Single-residue substitutions in a minibinder against a PrcB C-terminal domain-containing protein

Target, PrcB C-terminal domain-containing protein from Bacteroidota (the chain shown may be one domain of it): MKYVLYIITFLIFGCASGKQQNYTQEIQFETLVQGSNGGYLNNEFIIVKNQDELKTVYTQINKVRKPGFPIPKIDFEKELILALFLGEKTTGGHAISITKIIETIDEVQVFVQTNAPDGMATSAMTQPYYFCKIPRTEKSIVFK
Starting binder, an 85-residue minibinder: SNAARRMLRRLRRIIDRLLRRLEEAAPDDALAQLHMRNLRLLKRKLKKIAASGLPPKKFAAAAEHLRRDVENAEAKVEEFFEDLQ

Predicted complex (target, then binder):
Amino acid sequence: MKYVLYIITFLIFGCASGKQQNYTQEIQFETLVQGSNGGYLNNEFIIVKNQDELKTVYTQINKVRKPGFPIPKIDFEKELILALFLGEKTTGGHAISITKIIETIDEVQVFVQTNAPDGMATSAMTQPYYFCKIPRTEKSIVFK
Amino acid sequence: SNAARRMLRRLRRIIDRLLRRLEEAAPDDALAQLHMRNLRLLKRKLKKIAASGLPPKKFAAAAEHLRRDVENAEAKVEEFFEDLQ
Repeated sequence: MKYVLYIITFLIFGCASGKQQNYTQEIQFETLVQGSNGGYLNNEFIIVKNQDELKTVYTQINKVRKPGFPIPKIDFEKELILALFLGEKTTGGHAISITKIIETIDEVQVFVQTNAPDGMATSAMTQPYYFCKIPRTEKSIVFK
Repeated sequence: SNAARRMLRRLRRIIDRLLRRLEEAAPDDALAQLHMRNLRLLKRKLKKIAASGLPPKKFAAAAEHLRRDVENAEAKVEEFFEDLQ
């Protein structure tokens, strides 16, 4: 009886306490571009916070594209760009992307997916990359 | 496997010719530089196969796989030169 009443009270305060105890939330994100060639040669994860940084990463991937990707209009007061670079590889079949993004009280956790070829792969120099747009956050962004 | 070794020699000549064309025509172009790095990778793999001591069946299979990779690289380099026109 006391435990049932305590559970019901916790559930009523749980609407308010659910707001207090909701420590995690999935963040929607939008893929902008991805590709196999033109990324940086080193493994790098870059948080793009302004137009100059956005231009820099697009200029990099566009060096080997004709025509290049158009640079999107981004409101950096409301949004950030994540630019993921896998680094240079000697085969095809490598890719990098994001599976989910989780906001906690303390940080934004970005879950990175990397793929590698299984078995026989084409011998080619590749520099995989993945860019996406997320809501702006002042929390620390950590890559998992 | 005389046929496979003759194929490797032909592939080496193709790679060397494509490298020279790119170096002469567009040494500072980023896409040309990517093509040259790819061709140098293929040349390194060619040398490893040639020195490998693989049994004839595996040697021929490796040489055939390299041939397809060289043909793909050649097609991309030819497309690059067509786009320069």

The structures and the binding outcomes described here are all computed; none has been measured, so every statement about binding is a prediction.

The site on the target combines a short helical stretch, Lys63 and Val64, with loop residues that include Asn37, Lys66, Glu88, Thr90 and the run from Met120 to Met125. The starting binder meets it mostly with helix 2. At one end, Asp29, in the loop before that helix, forms a salt bridge with target Lys66, while binder Ala30 and Leu31 rest against Lys63 and Val64. Further along, Leu34 touches Asn37 and Val64, Arg37 pairs with Glu88, and Asn38 hydrogen-bonds to the backbone of Met125. Leu41 sits among Thr90, Ser123, Ala124 and Met125, and Lys45 hydrogen-bonds to Ser123. Helix 3 adds His65, against Met120, and Asp69, which hydrogen-bonds to Ser123. Each step below is compared with the running best, which at first is the starting binder.

1. The effect of L34M on predicted binding, judged against the running best, is a reduction. Leu34 lies on helix 2 of the binder and makes nonpolar contact with target Asn37 and Val64. Met34 keeps the contact with Asn37 but loses the one with Val64. A plausible reason is that the longer, more flexible methionine fills this spot less well than the compact leucine. The starting binder remains the running best.

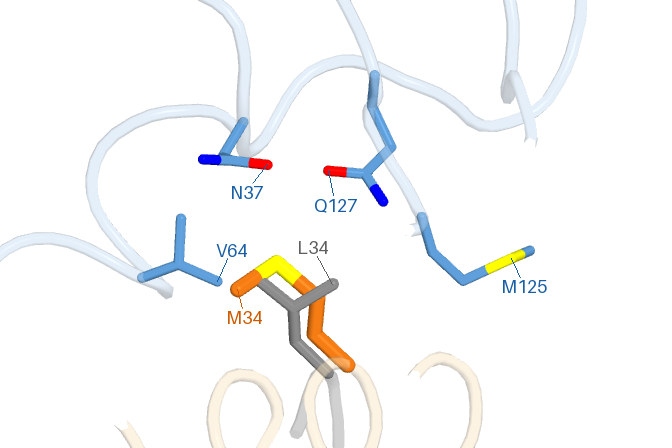
Close-up of L34M, with target residues Asn37, Val64, Met125 and Gln127 in blue, the old side chain in gray and the new one in orange. In every panel, a dashed line is a polar contact in that particular model; the text goes by what most predictions agree on, which may be fewer bonds.

2. For D69Y, the model expects binding to fall, and by a large margin. Asp69, on helix 3 of the binder, hydrogen-bonds to both the side chain and the backbone of target Ser123 and also lies against that residue. With Tyr69 the prediction does not settle on a trustworthy arrangement, so no new contacts can be read. The likely cost is the loss of a small, charged hydrogen-bonding group in exchange for a bulky aromatic ring. The running best is unchanged.

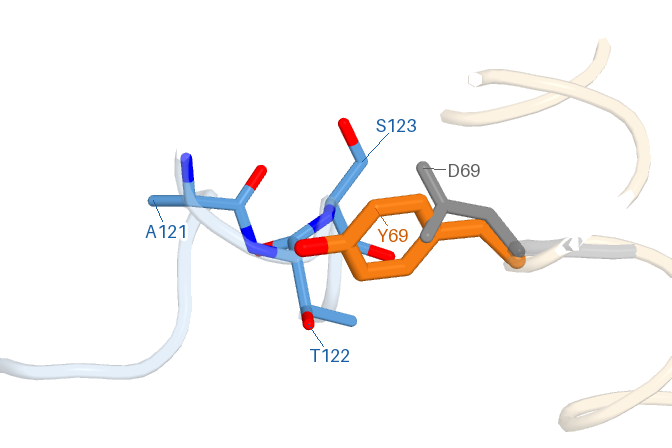
Close-up of D69Y, the variant laid onto the earlier design's pose, with target residues Ala121, Thr122 and Ser123.

3. When R37L is introduced, the modelled complex with the target is much weaker. Arg37, on helix 2, forms a salt bridge with target Glu88. Leucine carries no charge and cannot replace that pairing, which probably accounts for much of the loss. The variant yields no dependable pose, so what Leu37 would touch instead remains unknown. The starting binder is still the running best.

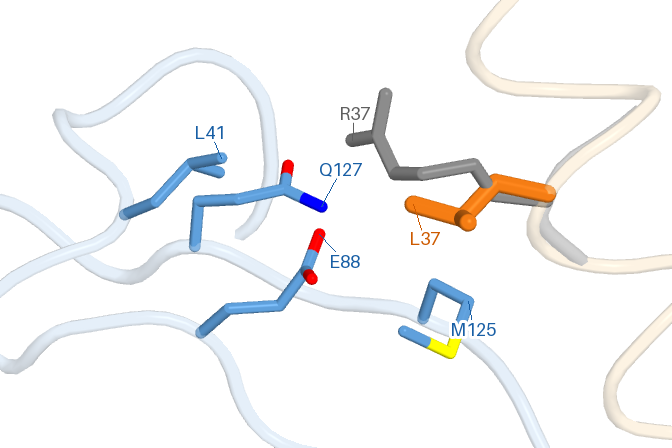
Close-up of R37L, the variant laid onto the earlier design's pose, with target residues Leu41, Glu88, Met125 and Gln127.

4. Benchmarked against the running best, the K48E variant ranks higher for predicted binding. Residue 48 is on helix 2 of the binder, and neither the lysine nor the glutamate that replaces it makes a steady contact with the target. The one recorded change is elsewhere: binder Lys45 loses its hydrogen bond to Ser123, which would not by itself suggest a gain. The substitution reverses a charge, but the contacts do not explain why that helps. K48E is carried forward as the new running best.

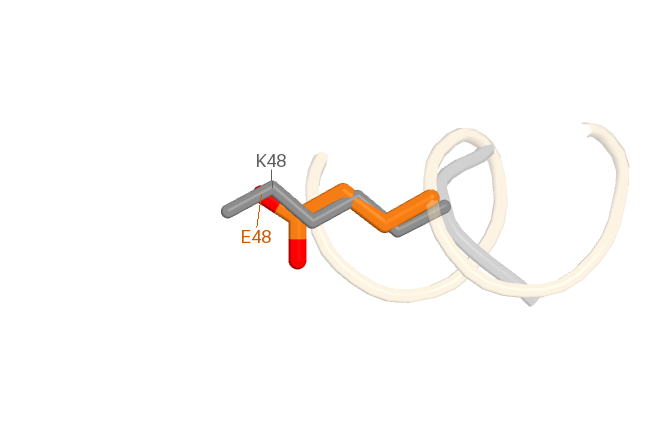
Close-up of K48E, with no target residue close enough to be drawn.

5. L34M is tried again, now in the background that contains Glu48, and the computed change in binding is once more a decrease. Leu34 touches target Asn37 and Val64 as before, and this time Met34 keeps both contacts. The missing Val64 contact of step 1 therefore cannot be the whole explanation. A poorer fit of the flexible methionine remains a reasonable inference, since it suits both results. The running best keeps Leu34.

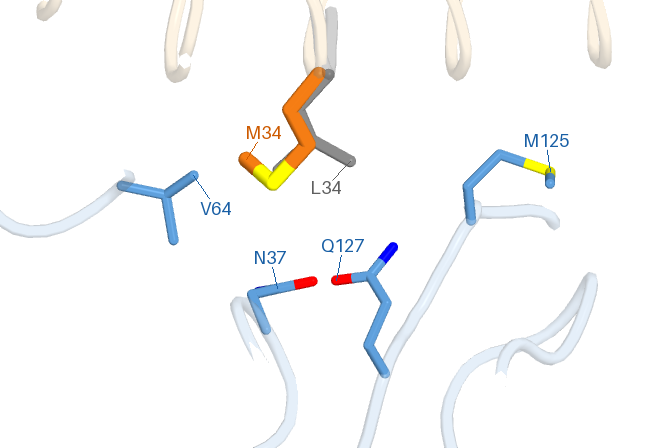
Close-up of L34M in the later background, with target residues Asn37, Val64, Met125 and Gln127.

6. Here L42I is examined, and predicted binding to the target is essentially unaffected by it. Leu42, on helix 2, rests against target Ser123. Ile42 makes only marginal contact there, while binder Lys45 regains a hydrogen bond to the same serine. Leucine and isoleucine are similar in size and both nonpolar, which may be why the exchange costs so little. L42I is not carried forward.

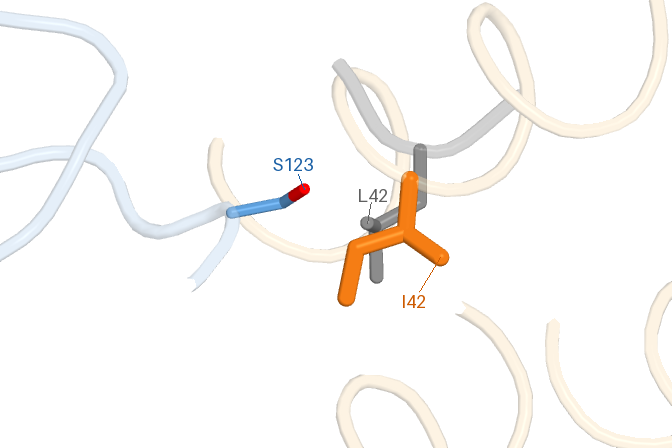
Close-up of L42I, with target residue Ser123.

7. The effect of L41Y on predicted binding, judged against the running best, is a large reduction. Leu41 sits in the middle of the helix 2 contacts, touching target Thr90, Ser123, Ala124 and Met125. Tyr41 still reaches three of these but loses Ala124. Nearby, binder Asp69 gives up its contact with Thr122, whereas Lys45 gains a hydrogen bond to Ser123 that does not rescue the design. The aromatic ring is probably too large for a place that leucine fills. The running best stands.

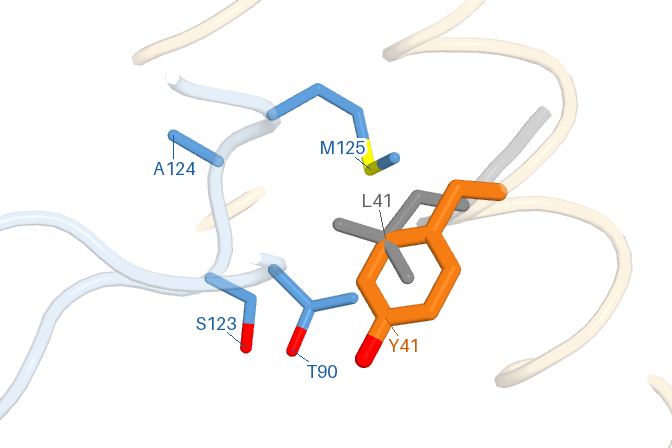
Close-up of L41Y, with target residues Thr90, Ser123, Ala124 and Met125.

8. For L42D, the model expects binding to fall steeply. Leu42 rests against target Ser123, and Asp42 hardly meets it. Lys45 again gains a hydrogen bond to Ser123, and Asp69 again loses Thr122. Ile42 in step 6 had an equally faint contact with Ser123 without a penalty, so lost contact alone is a poor explanation. The more likely problem is a negative charge where a nonpolar side chain is tolerated. Leu42 stays in the running best.

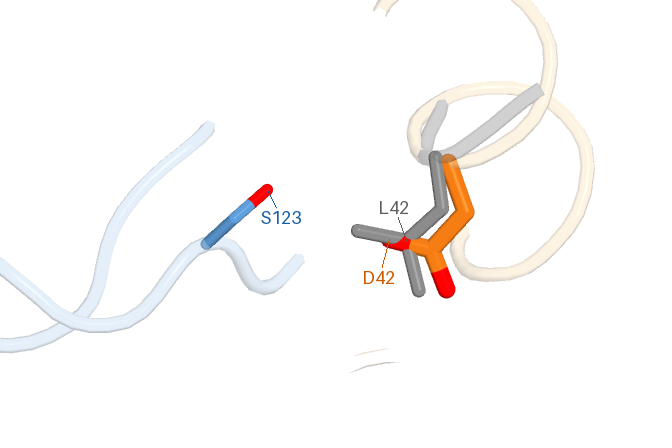
Close-up of L42D, with target residue Ser123.

9. When N38T is introduced, the modelled complex with the target is tighter. Asn38, on helix 2, lies against target Met125 and hydrogen-bonds to its backbone through its side chain. Thr38 keeps that hydrogen bond and now lies against Ala124, while neighboring Leu34 gains contact with Met125. A small side chain with a hydroxyl group may simply suit this position better than the larger amide of asparagine. N38T is carried forward, and the running best now contains both K48E and N38T.

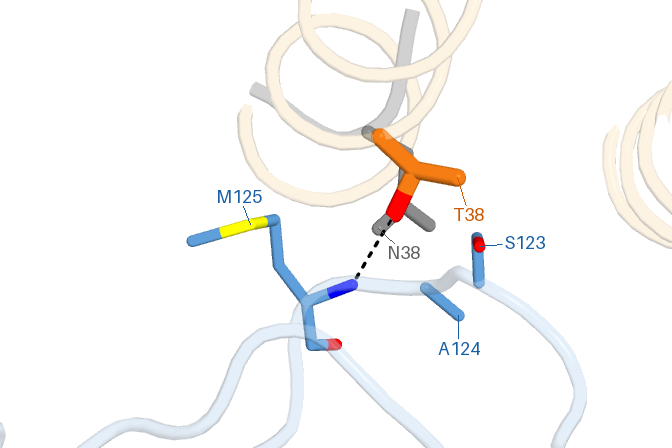
Close-up of N38T, with target residues Ser123, Ala124 and Met125.

10. Benchmarked against the running best, the L31I variant ranks about equally for predicted binding. Leu31, near the start of helix 2, rests against target Val64. Ile31 does the same and also touches Lys66, and binder Leu34 picks up contact with Val64. These additions bring no visible benefit. The two residues are close in size and equally nonpolar, which fits the flat result. Leu31 is retained.

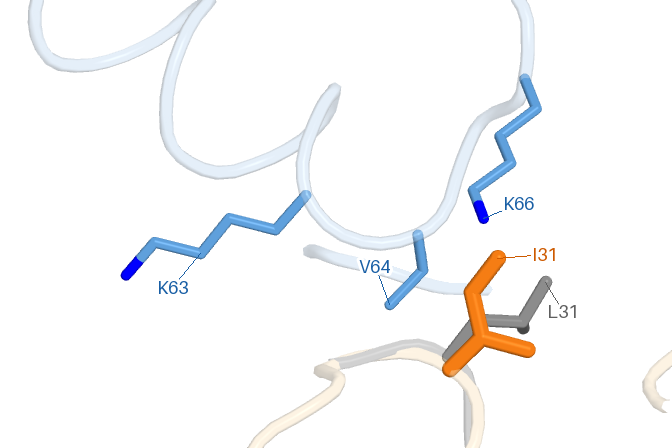
Close-up of L31I, with target residues Lys63, Val64 and Lys66.

11. For N2S, the computed change in binding is close to none. Residue 2 lies on helix 1 of the binder, and neither asparagine nor serine there makes a steady contact with the target. Exchanging one small polar side chain for another away from the interface gives little reason to expect an effect. The running best keeps Asn2.

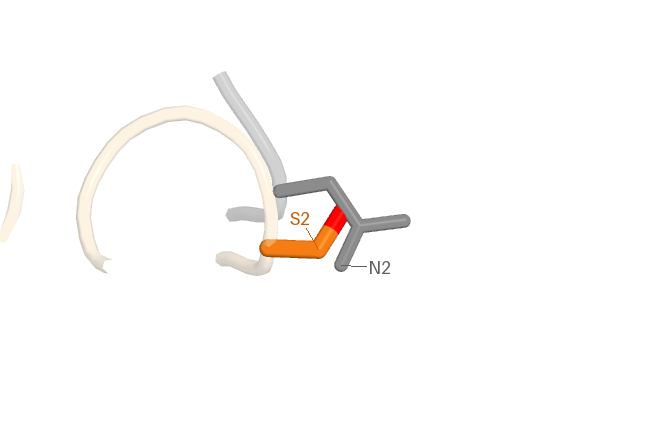
Close-up of N2S, with no target residue close enough to be drawn.

12. Here L41K is examined, and predicted binding to the target is severely diminished by it. Leu41 again contacts target Thr90, Ser123, Ala124 and Met125. With Lys41 the model reaches no reliable pose, so the fate of those contacts cannot be described. A long, positively charged side chain is probably a poor replacement for a nonpolar one in this central place. Leu41 is kept.

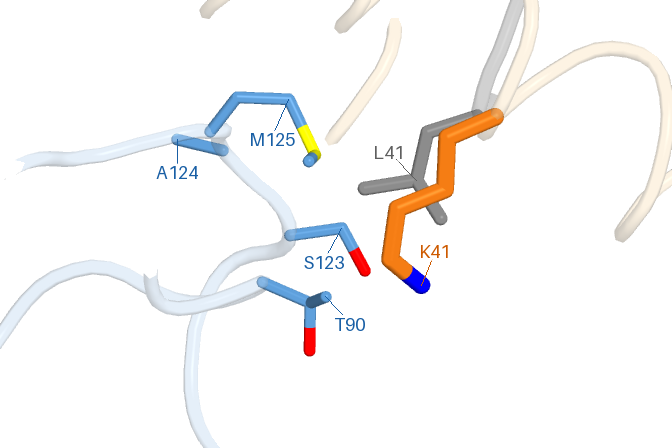
Close-up of L41K, with target residues Thr90, Ser123, Ala124 and Met125.

13. The effect of H65D on predicted binding, judged against the running best, is roughly neutral. His65, on helix 3, lies against target Met120, and the shorter Asp65 scarcely reaches it. The contact with Met120 therefore seems to contribute little to the prediction. H65D is not carried forward.

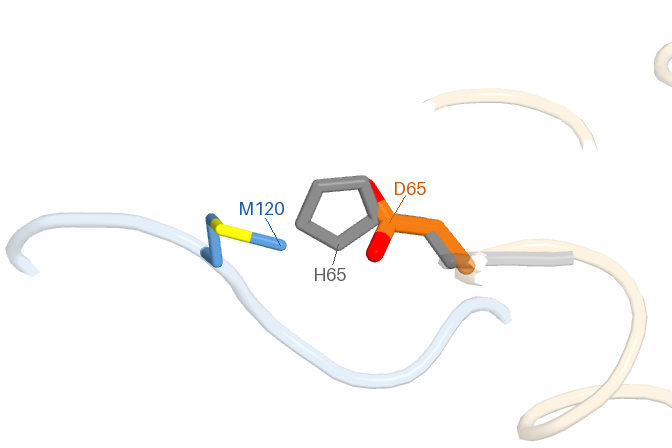
Close-up of H65D, with target residue Met120.

14. For N72D, the model expects binding to hold at about the same level. Asn72, on helix 3, only grazes target Thr122, whereas Asp72 makes a fuller contact with it. The two side chains are nearly the same size, and the added charge appears to bring neither a clear gain nor a clear cost. The running best keeps Asn72.

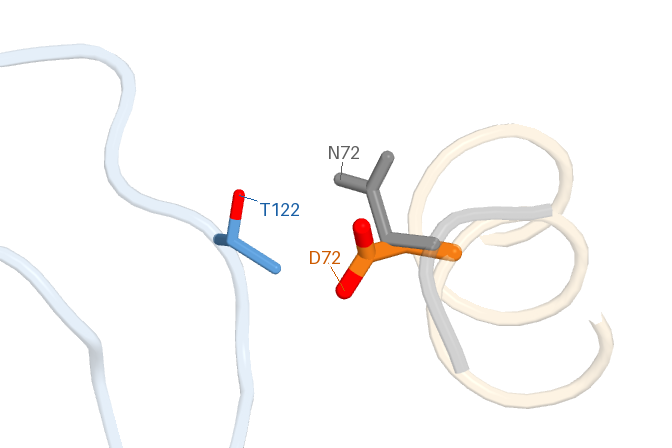
Close-up of N72D, with target residue Thr122.

15. When T38S is introduced, the modelled complex with the target is little different. Thr38 touches target Ala124 and hydrogen-bonds to the backbone of Met125. Ser38 keeps the hydrogen bond but loses the Ala124 contact, as expected for a side chain without threonine's methyl group. The shared hydroxyl may be what matters most here. Thr38 stays in place.

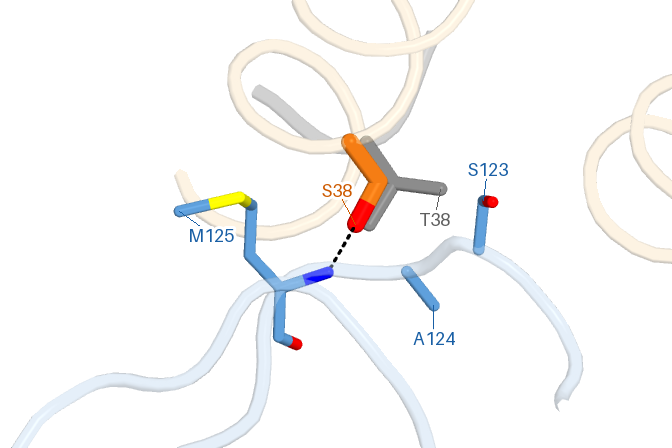
Close-up of T38S, with target residues Ser123, Ala124 and Met125.

16. Benchmarked against the running best, the K45E variant ranks about equally for predicted binding. Lys45, on helix 2, lies against target Ser123, and Glu45 hydrogen-bonds to that serine instead. Serine is uncharged and polar, so it can plausibly accommodate either side chain. The substitution is not carried forward.

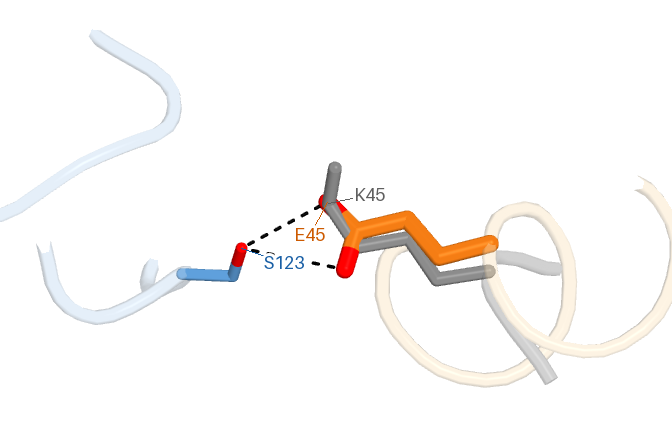
Close-up of K45E, with target residue Ser123.

The overall best is therefore the starting binder with K48E + N38T, and its predicted binding is far better than that of the start.

Final binder: SNAARRMLRRLRRIIDRLLRRLEEAAPDDALAQLHMRTLRLLKRKLKEIAASGLPPKKFAAAAEHLRRDVENAEAKVEEFFEDLQ

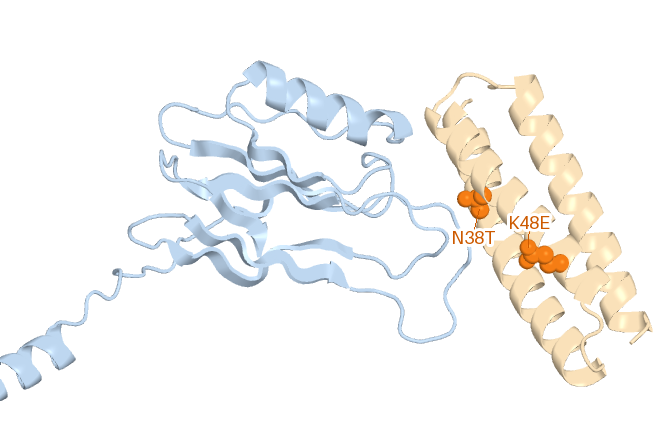
The whole final complex, with the target in pale blue, the binder in pale orange and the side chains that differ from the start as orange spheres.

What this target wants from a binder, as far as the predictions show, is a helix with a nonpolar strip flanked by a few well-placed polar groups. Leucine is favored at position 41, against Thr90, Ser123, Ala124 and Met125; both tyrosine and lysine there are heavily penalized. Position 34 favors leucine over methionine in two backgrounds. Positions 31 and 42 accept leucine or isoleucine, but aspartate at 42 is to be avoided.

Among the polar positions, Arg37 opposite Glu88 and Asp69 opposite Ser123 appear important, although only one replacement was tried at each and neither gave a dependable pose. Position 38 favors a small hydroxyl side chain that can hydrogen-bond to the backbone of Met125, with threonine and serine about equal. Asp29 and Ala30 also touch the target, at Lys66 and Lys63, but were never varied.

Positions 45, 65 and 72 tolerate the changes tried, and the hydrogen bond from Lys45 to Ser123 comes and goes without tracking the outcome. Glutamate at position 48 is favored over lysine for reasons the contacts leave open, a reminder that a residue outside the interface can still shift the prediction.